The target is a protein annotated as containing an IrrE N-terminal-like domain, and the chain shown here may be just one domain of it. The binder is a helical miniprotein of 64 residues.

Target sequence: MRHHNHLTQSQNINDSLDKIVNFFNEIGISWSFGNVNSSTFLPGIEVKHGALVIDRQKLKHPGDLLHEAGHIAVTTRLKRLKFCGDAKSIGHKGGEEMAAIAWSWAALNYIGLSPEVVFHQQGYKGASESLIDAFENQGGFGHPLLSYWLMCEPQGTLGGYPKMSRWLREN

Starting binder sequence: MKFSKYLKEKGISVPEWIKSKVKTNKYYRNISEEMLDDYIEVLAPDDKEELKKEVKKLRKELNK

Co-folded model of the target and the binder:
């Protein structure tokens, strides 16, 4: 175990969390610290009225916030305030899941986070390395939906995905 | 610009593009049928039932 001037696990979580919530402030995703039921699917994270509630004691993977933020972001502005709890509650299916993943990839690049922050070993049913490979080497997936919703230009165009022109879906 | 408009300018339909990705991209080839079907419903709603069947057959053939 290394303990010299390297950050502890708690400090590494806090550093990523700080960068992520600063990003939320920049793009307009509401968030707050609070208490979250221990039974939530993503430890320490809950969505209430389109805002992220972050439980600092239960949060294990700060990058999970970008996944949930992706679901909030691909929800239309009119529906976003009704988003509470599970994304299925507002009708998200596999398509929105793929779009949220693509959104989180764009976000981690914009913020400057390592892909493993979002695509960690305990996530995505063990597929995190395959997801990183898909986005690094095979062009990714889900971003056609982001382009369809006018959140980015198509991949391969000037200024196209993973650069985003709008982080939050309008219609 | 919308992705479908971009493809149309290149002479490619969304169904054609999806089938091409199944052939060339390991993620599209191997993700769950449920996720891919939902993706098809959003991107190609007018062709969704036929496209789902074609993609299922194609993925099975490619994954032998």
């Amino acid at each position: 175990m290394r303990h010299h001037n390297h950050l502890t696990q708690s400090q590494n979580i806090n550093d990523s969390l700080d960068k992520i919530v600063n990003f939320f402030n920049e793009i307009g995703i509401s968030w707050s610290f609070g208490n979250v039921n221990s039974s939530t699917f993503l430890p320490g994270i809950e969505v209430k009225h389109g805002a992220l509630v972050i439980d600092r004691q239960k949060l294990k993977h700060p990058g999970d916030l970008l996944h949930e933020a992706g679901h909030i972001a691909v929800t239309t502005r009119l529906k976003r305030l009704k988003f509470c709890g599970d994304a299925k509650s507002i009708g998200h299916k596999g398509g929105e899941e793929m779009a949220a993943i693509a959104w989180s990839w764009a976000a981690l690049n914009y913020i400057g986070l390592s892909p493993e922050v979002v695509f960690h070993q305990q996530g995505y049913k063990g597929a995190s390395e395959s997801l990183i490979d898909a986005f690094e080497n095979q062009g990714g997936f889900g971003h056609p939906l982001l382009s369809y919703w006018l959140m980015c230009e198509p991949q391969g165009t000037l200024g196209g995905y993973p650069k985003m022109s709008r982080w939050l879906r309008e219609n | 610009m919308k992705f479908s408009k971009y493809l149309k300018e290149k002479g490619i339909s969304v169904p054609e593009w999806i089938k091409s990705k199944v052939k060339t991209n390991k993620y599209y080839r191997n993700i769950s049928e449920e996720m891919l079907d939902d993706y098809i419903e959003v991107l190609a709603p007018d062709d969704k039932e036929e496209l789902k069947k074609e993609v299922k057959k194609l993925r099975k053939e490619l994954n032998k």

The site on the target centers on a largely hydrophobic patch formed by M98, L131, F141, P144 and L145. Charged K93 and E97 lie along one side, while a stretch running from S147 to T157 offers backbone groups, a proline and the acidic E153. In the starting design, the binder's third and fourth helices cover the patch, and its first helix rests against that stretch.

Nothing here is measured in a lab: all structures are computed, and each effect is judged by a prediction model's score for the interface. Every variant is made from, and compared with, the best design so far, called the template. Mutations always refer to the binder.

## Variant 1: K21Q

K21, in the binder's second helix, has no lasting contact with the target. Exchanging it for glutamine leaves the score essentially level. Q21 makes no lasting contact either, so the lost charge probably matters little at this distance from the interface. The template stays as it is.

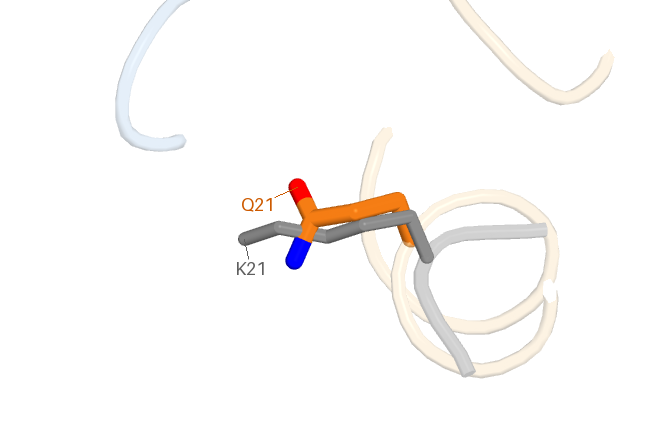
K21Q, with no target residue near enough to draw; close-ups show the old side chain in gray, the new one in orange and target residues in blue. The close-ups each come from a single predicted structure, whose polar contacts are dashed; only those that persist from model to model count as bonds in the text.

## Variant 2: N25S

N25 sits in the loop before the third helix and hydrogen-bonds to the backbone of target Q138. With serine there, the variant is neither a better nor a poorer predicted binder. The shorter S25 only grazes Q138, which suggests that this hydrogen bond contributes little. Asparagine is kept.

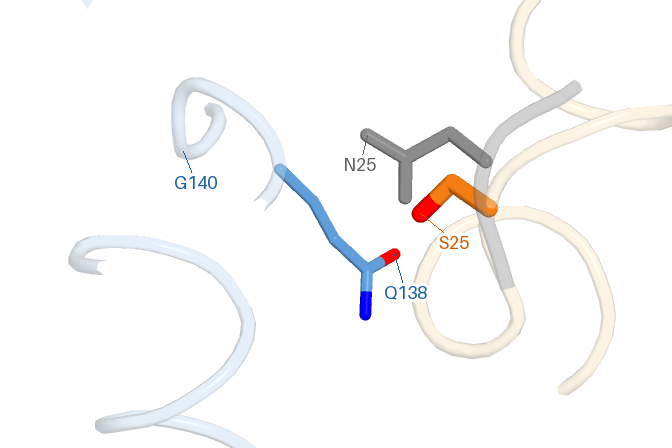
N25S beside target Q138 and G140.

## Variant 3: F3R, Y27D, Y39K, L43S

Four residues with nonpolar surfaces become charged or polar. In the first helix, F3 lies against target P144, and its backbone bonds to S147. In the third, Y27 touches target L131 and F141. In the fourth, Y39 covers target M98, G142 and L145, and L43 meets P144 and L145.

The variant is inferior by the score and is dropped. The model cannot place it reliably on the target. Burying charges against a hydrophobic patch means stripping away their water with little in return, a likely cause, though the blame cannot be divided among the four mutations.

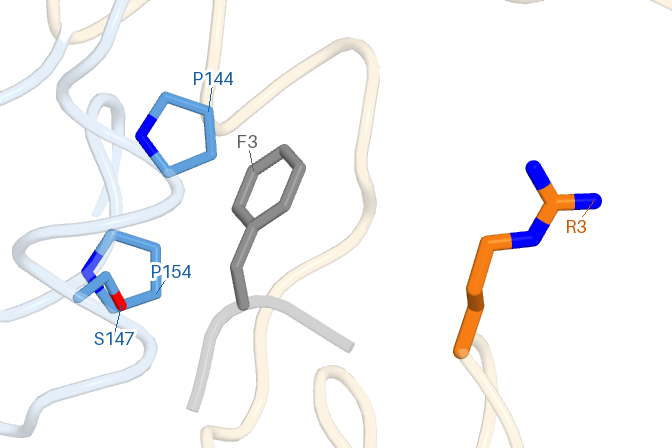
F3R near target P144, S147 and P154, with the variant overlaid on the template's pose.

## Variant 4: K2R

K2, at the start of the first helix, only brushes target S147, Y148 and L150. Arginine makes this a better predicted binder, and the variant becomes the template. R2 now rests on target L150. Arginine keeps the positive charge but reaches farther and ends in a broad, flat group, which plausibly turns a glancing contact into a useful one.

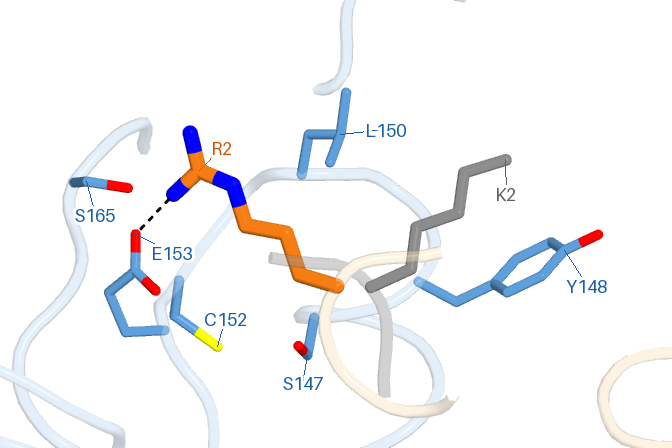
K2R among target S147, Y148, L150, C152, E153 and S165.

## Variant 5: F3Y, K26P, M35E, Y39F

F3, which lies on target P144, gains a hydroxyl, while Y39, on target M98, G142, P144 and L145, loses one. Proline replaces K26 of the third helix, which leans on target Q138 and bonds to it through the backbone. Glutamate replaces M35 of the fourth helix, which touches target G94 and E97.

This combination is a much poorer predicted binder and is discarded. Its position on the target is uncertain. Proline has no backbone NH to donate, and E35 would bring a negative charge up to target E97. Either could hurt, but neither is tested alone.

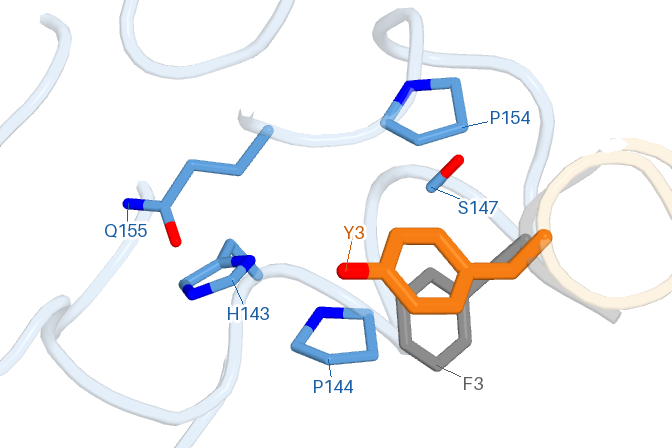
F3Y near target H143, P144, S147, P154 and Q155.

## Variant 6: D38E

D38, in the fourth helix, sits against target K93 and G94 and hydrogen-bonds to the G94 backbone. Lengthening it by one carbon gives a design that is inferior by the score, so aspartate stays. E38 makes the same contacts, although binder K26 stops leaning on target Q138. The contacts do not clearly explain the drop; a longer, more flexible side chain may simply cost more to hold in place.

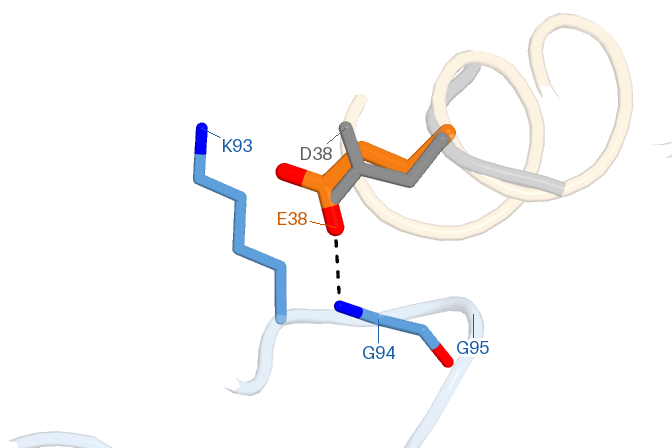
D38E next to target K93, G94 and G95.

## Variant 7: R2K, V22I, M35E, Y39F

R2, resting on target L150, returns to lysine, and V22, a second-helix residue with no persistent target contact, becomes isoleucine. M35, against target G94 and E97, again becomes glutamate, and Y39, on the central patch, again becomes phenylalanine.

The result is a poorer predicted binder, and the template is unchanged. No dependable docked structure emerges. Undoing K2R presumably gives back its gain, and E35 may again be repelled by target E97, but the individual effects are unknown.

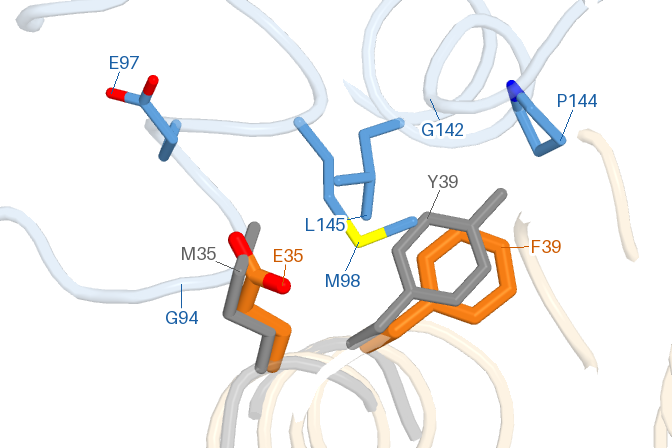
Y39F and M35E with target G94, E97, M98, G142, P144 and L145.

## Variant 8: D38Y

D38, with its contacts to target K93 and G94, is now exchanged for a large aromatic residue. By the score, the variant is inferior, and it is set aside.

Y38 reaches target G95, E96 and L145 and hydrogen-bonds to E96, but leaves K93 and G94. Elsewhere, binder L43 meets target Y148, and binder K26 trades its backbone bond to target Q138 for a salt bridge with D133. New contacts therefore need not add up to a gain. Since glutamate also falls short here, the position seems to suit a compact side chain.

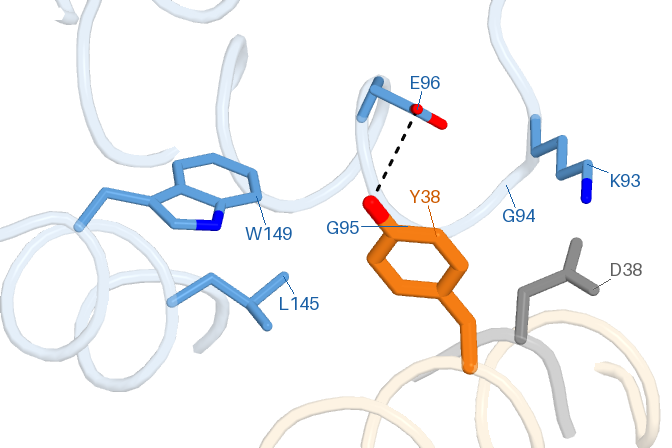
D38Y with target K93, G94, G95, E96, L145 and W149.

## Variant 9: K21Q, Y27M, Y39F, D47K

Two mutations lie at the center of the interface: Y27 touches target M98, L131 and F141, and Y39 touches target M98, G142, P144 and L145. The other two are peripheral. K21 only skims target Q138, and D47, in a loop after the fourth helix, has no regular partner on the target.

Together they give a far better predicted binder, and all four pass into the new template. M27 settles against target S130, L131, A134 and F141, and F39 lies on M98, P144 and L145. Q21 and K47 make no lasting contact. Neighboring binder residues adjust too: Y28 gains a hydrogen bond to the backbone of target G142, I31 reaches F141 and M35 reaches M98, while D38 loses its bond to G94.

A reasonable reading is that flexible methionine and hydroxyl-free phenylalanine fit the hydrophobic patch more closely than two tyrosines. Only K21Q has been tried alone, with no clear effect, so no single mutation can claim the gain. Y39F also appears in two discarded variants, a reminder that a group's result says little about each member.

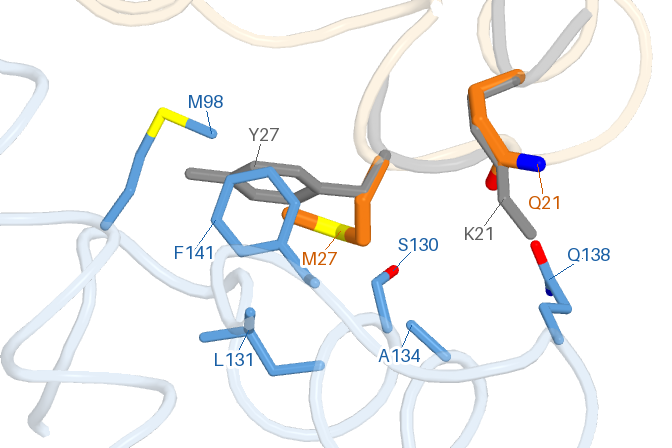
Y27M and K21Q with target M98, S130, L131, A134, Q138 and F141.

## Variant 10: W17L, M27F, I31A, L43V

All four replacements are hydrophobic. W17, in the second helix, touches target P144, and M27 lies against target S130, L131, A134 and F141. The loop residue I31 covers target M98 and F141, while L43 meets target P144, L145 and Y148.

The variant is far inferior by the score and is not kept. The model finds no convincing placement for it. Three side chains shrink and the fourth becomes rigid and bulky, so gaps and crowding are both plausible. Hydrophobic character is apparently not enough without the matching shape.

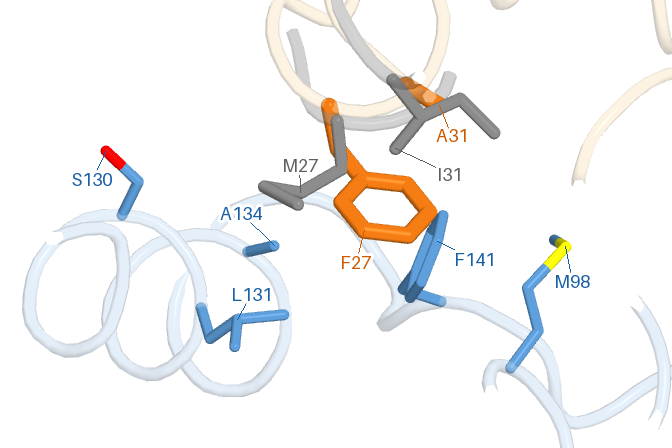
M27F and I31A with target M98, S130, L131, A134 and F141, the variant overlaid on the template's pose.

## Variant 11: F3R, K26P, Y28F, I31A

F3 on target P144 becomes arginine, and K26, whose backbone bonds to target Q138, becomes proline. Y28, which lies on target F141 in the binder's third helix and bonds to the G142 backbone, loses its hydroxyl. I31, on target M98 and F141, shrinks to alanine.

Predicted binding is much poorer, and the template stands. How this variant would dock is unresolved. Each mutation could remove a packing contact or a hydrogen bond, so the losses may well accumulate.

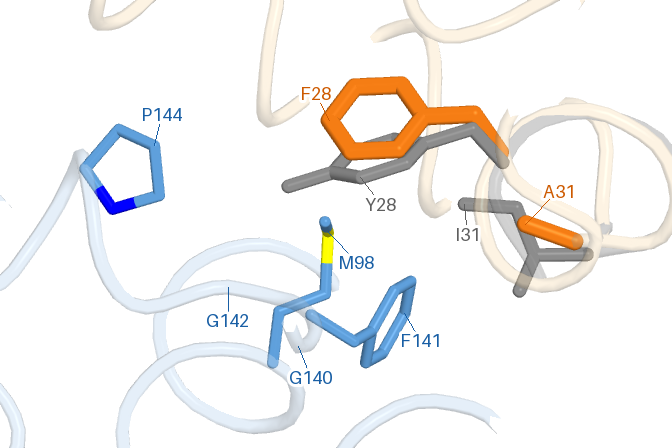
Y28F and I31A with target M98, G140, F141, G142 and P144, the variant overlaid on the template's pose.

## Variant 12: R2A, K26R, Y28F, F39Y

R2, which in this template hydrogen-bonds to the backbone of target Y148, is cut to alanine. K26, backbone-bonded to target Q138, becomes arginine. Y28, on target F141 and G142, loses its hydroxyl, and F39, on target M98, P144 and L145, regains one.

Although three of these mutations look conservative, the design is far inferior by the score and goes no further. It has no trustworthy bound model. Removing a hydroxyl that has a partner and adding one on a nonpolar surface could both be costly, as could losing R2.

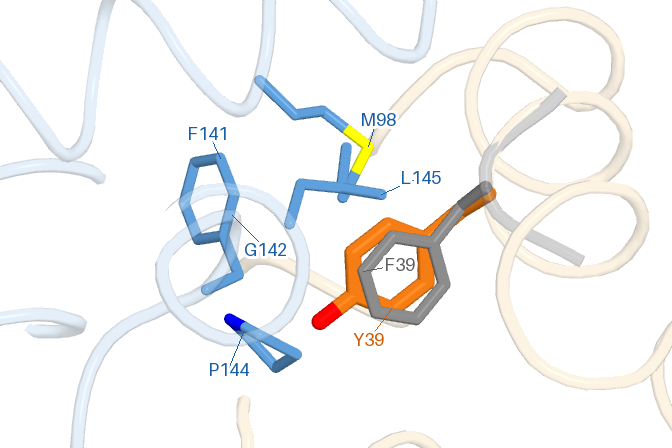
F39Y with target M98, F141, G142, P144 and L145.

## Variant 13: F3Y, K26P, M27Y, M35E

Tyrosine replaces both F3, on target P144, and M27, on target S130, L131, A134 and F141. K26, bonded to target Q138, becomes proline, and M35, now touching target G94, E97 and M98, becomes glutamate.

A much poorer predicted binder results, and the template is retained. The model again fails to settle on an arrangement. This variant repeats three mutations from variant 5 with a similar outcome, which casts suspicion on that trio without singling out one of them.

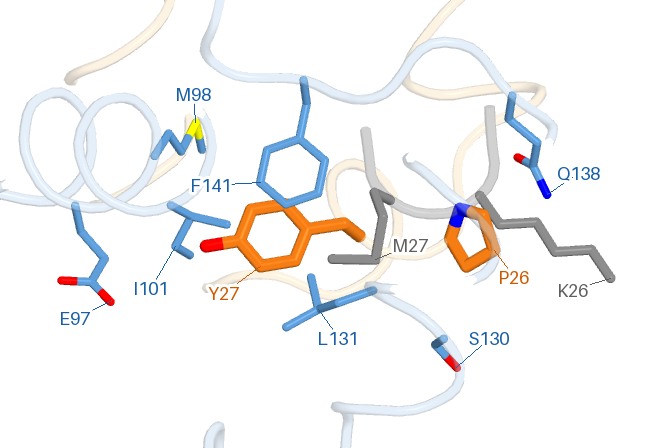
M27Y and K26P with target E97, M98, I101, S130, L131, Q138 and F141.

## Variant 14: W17Y

W17 rests its two fused rings on target P144. The tyrosine version is inferior by the score, so tryptophan remains. Y17 still touches P144, and binder F3 even picks up packing against target S147 and P154. The contacts thus offer no clear explanation, though the larger tryptophan may cover the proline more fully or better support the binder's own fold.

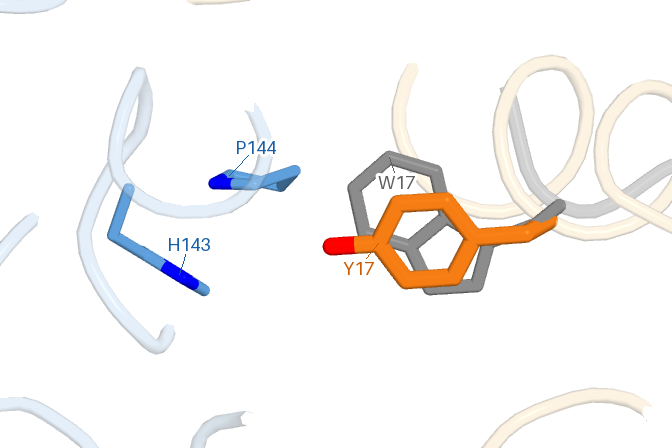
W17Y beside target H143 and P144.

## Variant 15: Y28W

Y28 lies against target F141 and hydrogen-bonds to the backbone of G142. Tryptophan here makes a far poorer predicted binder and is rejected. W28 keeps F141 and adds target M98, and binder D38 recovers its bond to target G94, but the G142 bond is gone. Extra aromatic surface seemingly cannot make up for tyrosine's fit and its well-placed hydroxyl.

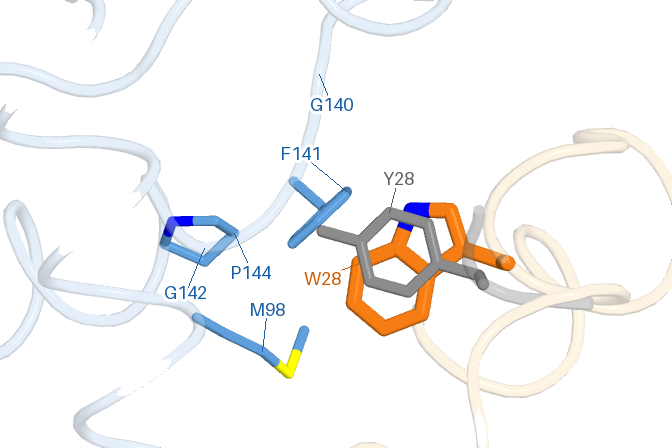
Y28W with target M98, G140, F141, G142 and P144.

## Variant 16: Y28L

The same tyrosine, with its contacts to target F141 and G142, now becomes the smaller, nonaromatic leucine. The score rates this variant far inferior, and Y28 stays. No reliable complex is predicted. Leucine has neither the ring nor the hydroxyl, and with a larger and a smaller substitute both faring badly, the position appears to need that specific combination.

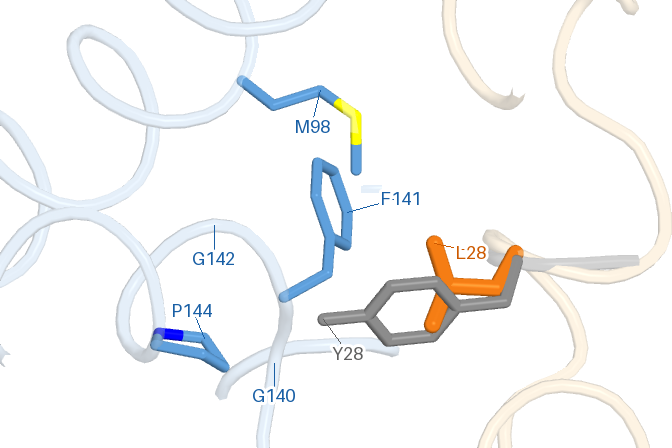
Y28L with target M98, G140, F141, G142 and P144.

## Variant 17: Y6H

Y6, in the first helix, lies against target P154 and T157. Histidine gives a design that is superior by the score, and it becomes the template.

H6 touches the same two residues, and the differences appear nearby. Binder R2 now lies against target E153 and forms a salt bridge with it, while binder M1 gives up its backbone bonds to target S147 and E153 and its contact with P154. The smaller ring may let the start of the helix resettle so that arginine can pair with the acid.

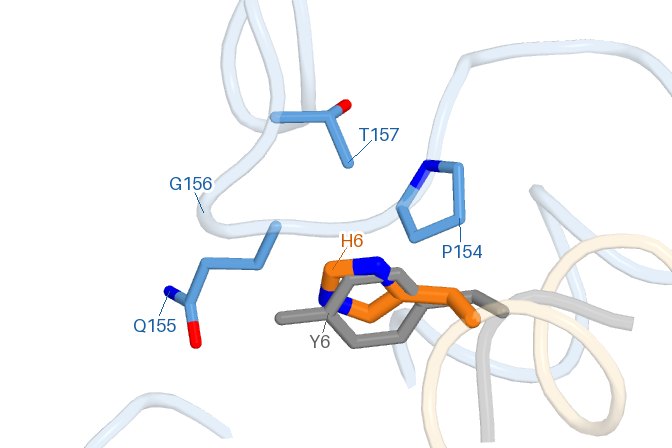
Y6H with target P154, Q155, G156 and T157.

## What the predictions favor

The best design overall is variant 17, which carries K2R, Y6H, K21Q, Y27M, Y39F and D47K. It is a far better predicted binder than the starting design, and its interface is modelled with confidence.

Final binder sequence: MRFSKHLKEKGISVPEWIKSQVKTNKMYRNISEEMLDDFIEVLAPDKKEELKKEVKKLRKELNK

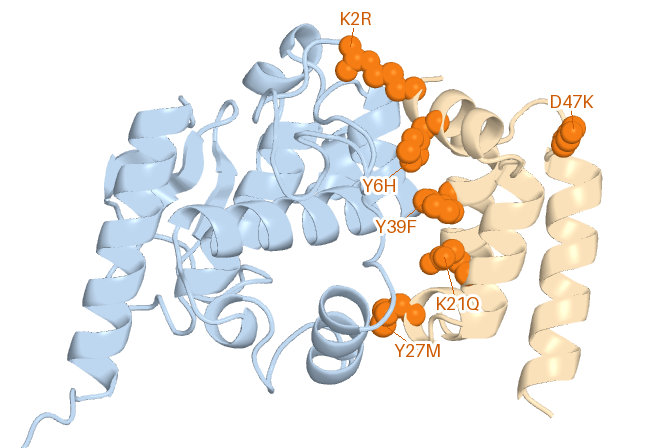
The final complex, with the target in pale blue, the binder in pale orange and side chains that differ from the start as orange spheres.

The predictions favor close-fitting nonpolar cover for the target's central patch. Binder M27 lies over target L131, A134 and F141, while binder I31, M35 and F39 surround target M98. Binder F3, W17, F39, V42 and L43 share the surface of target P144, L145 and Y148. Most of these positions change only in groups or not at all, so their individual importance is inferred. The clearest single preference is tyrosine at binder position 28, with its ring on target F141 and its hydrogen bond to the G142 backbone. Tryptophan also outperforms tyrosine at position 17.

At the rim, the predictions favor arginine at binder position 2, near target L150 and E153, histidine at position 6 against target P154, and a compact aspartate at position 38 beside target K93. Positions 21 and 25 tolerate the polar replacements tried.

They disfavor replacing Y28 or enlarging D38. Less certainly, because the evidence comes from combined mutations, they argue against charges on the hydrophobic patch, smaller side chains at positions 31 and 43, proline at position 26, and an acid at position 35 facing target E97.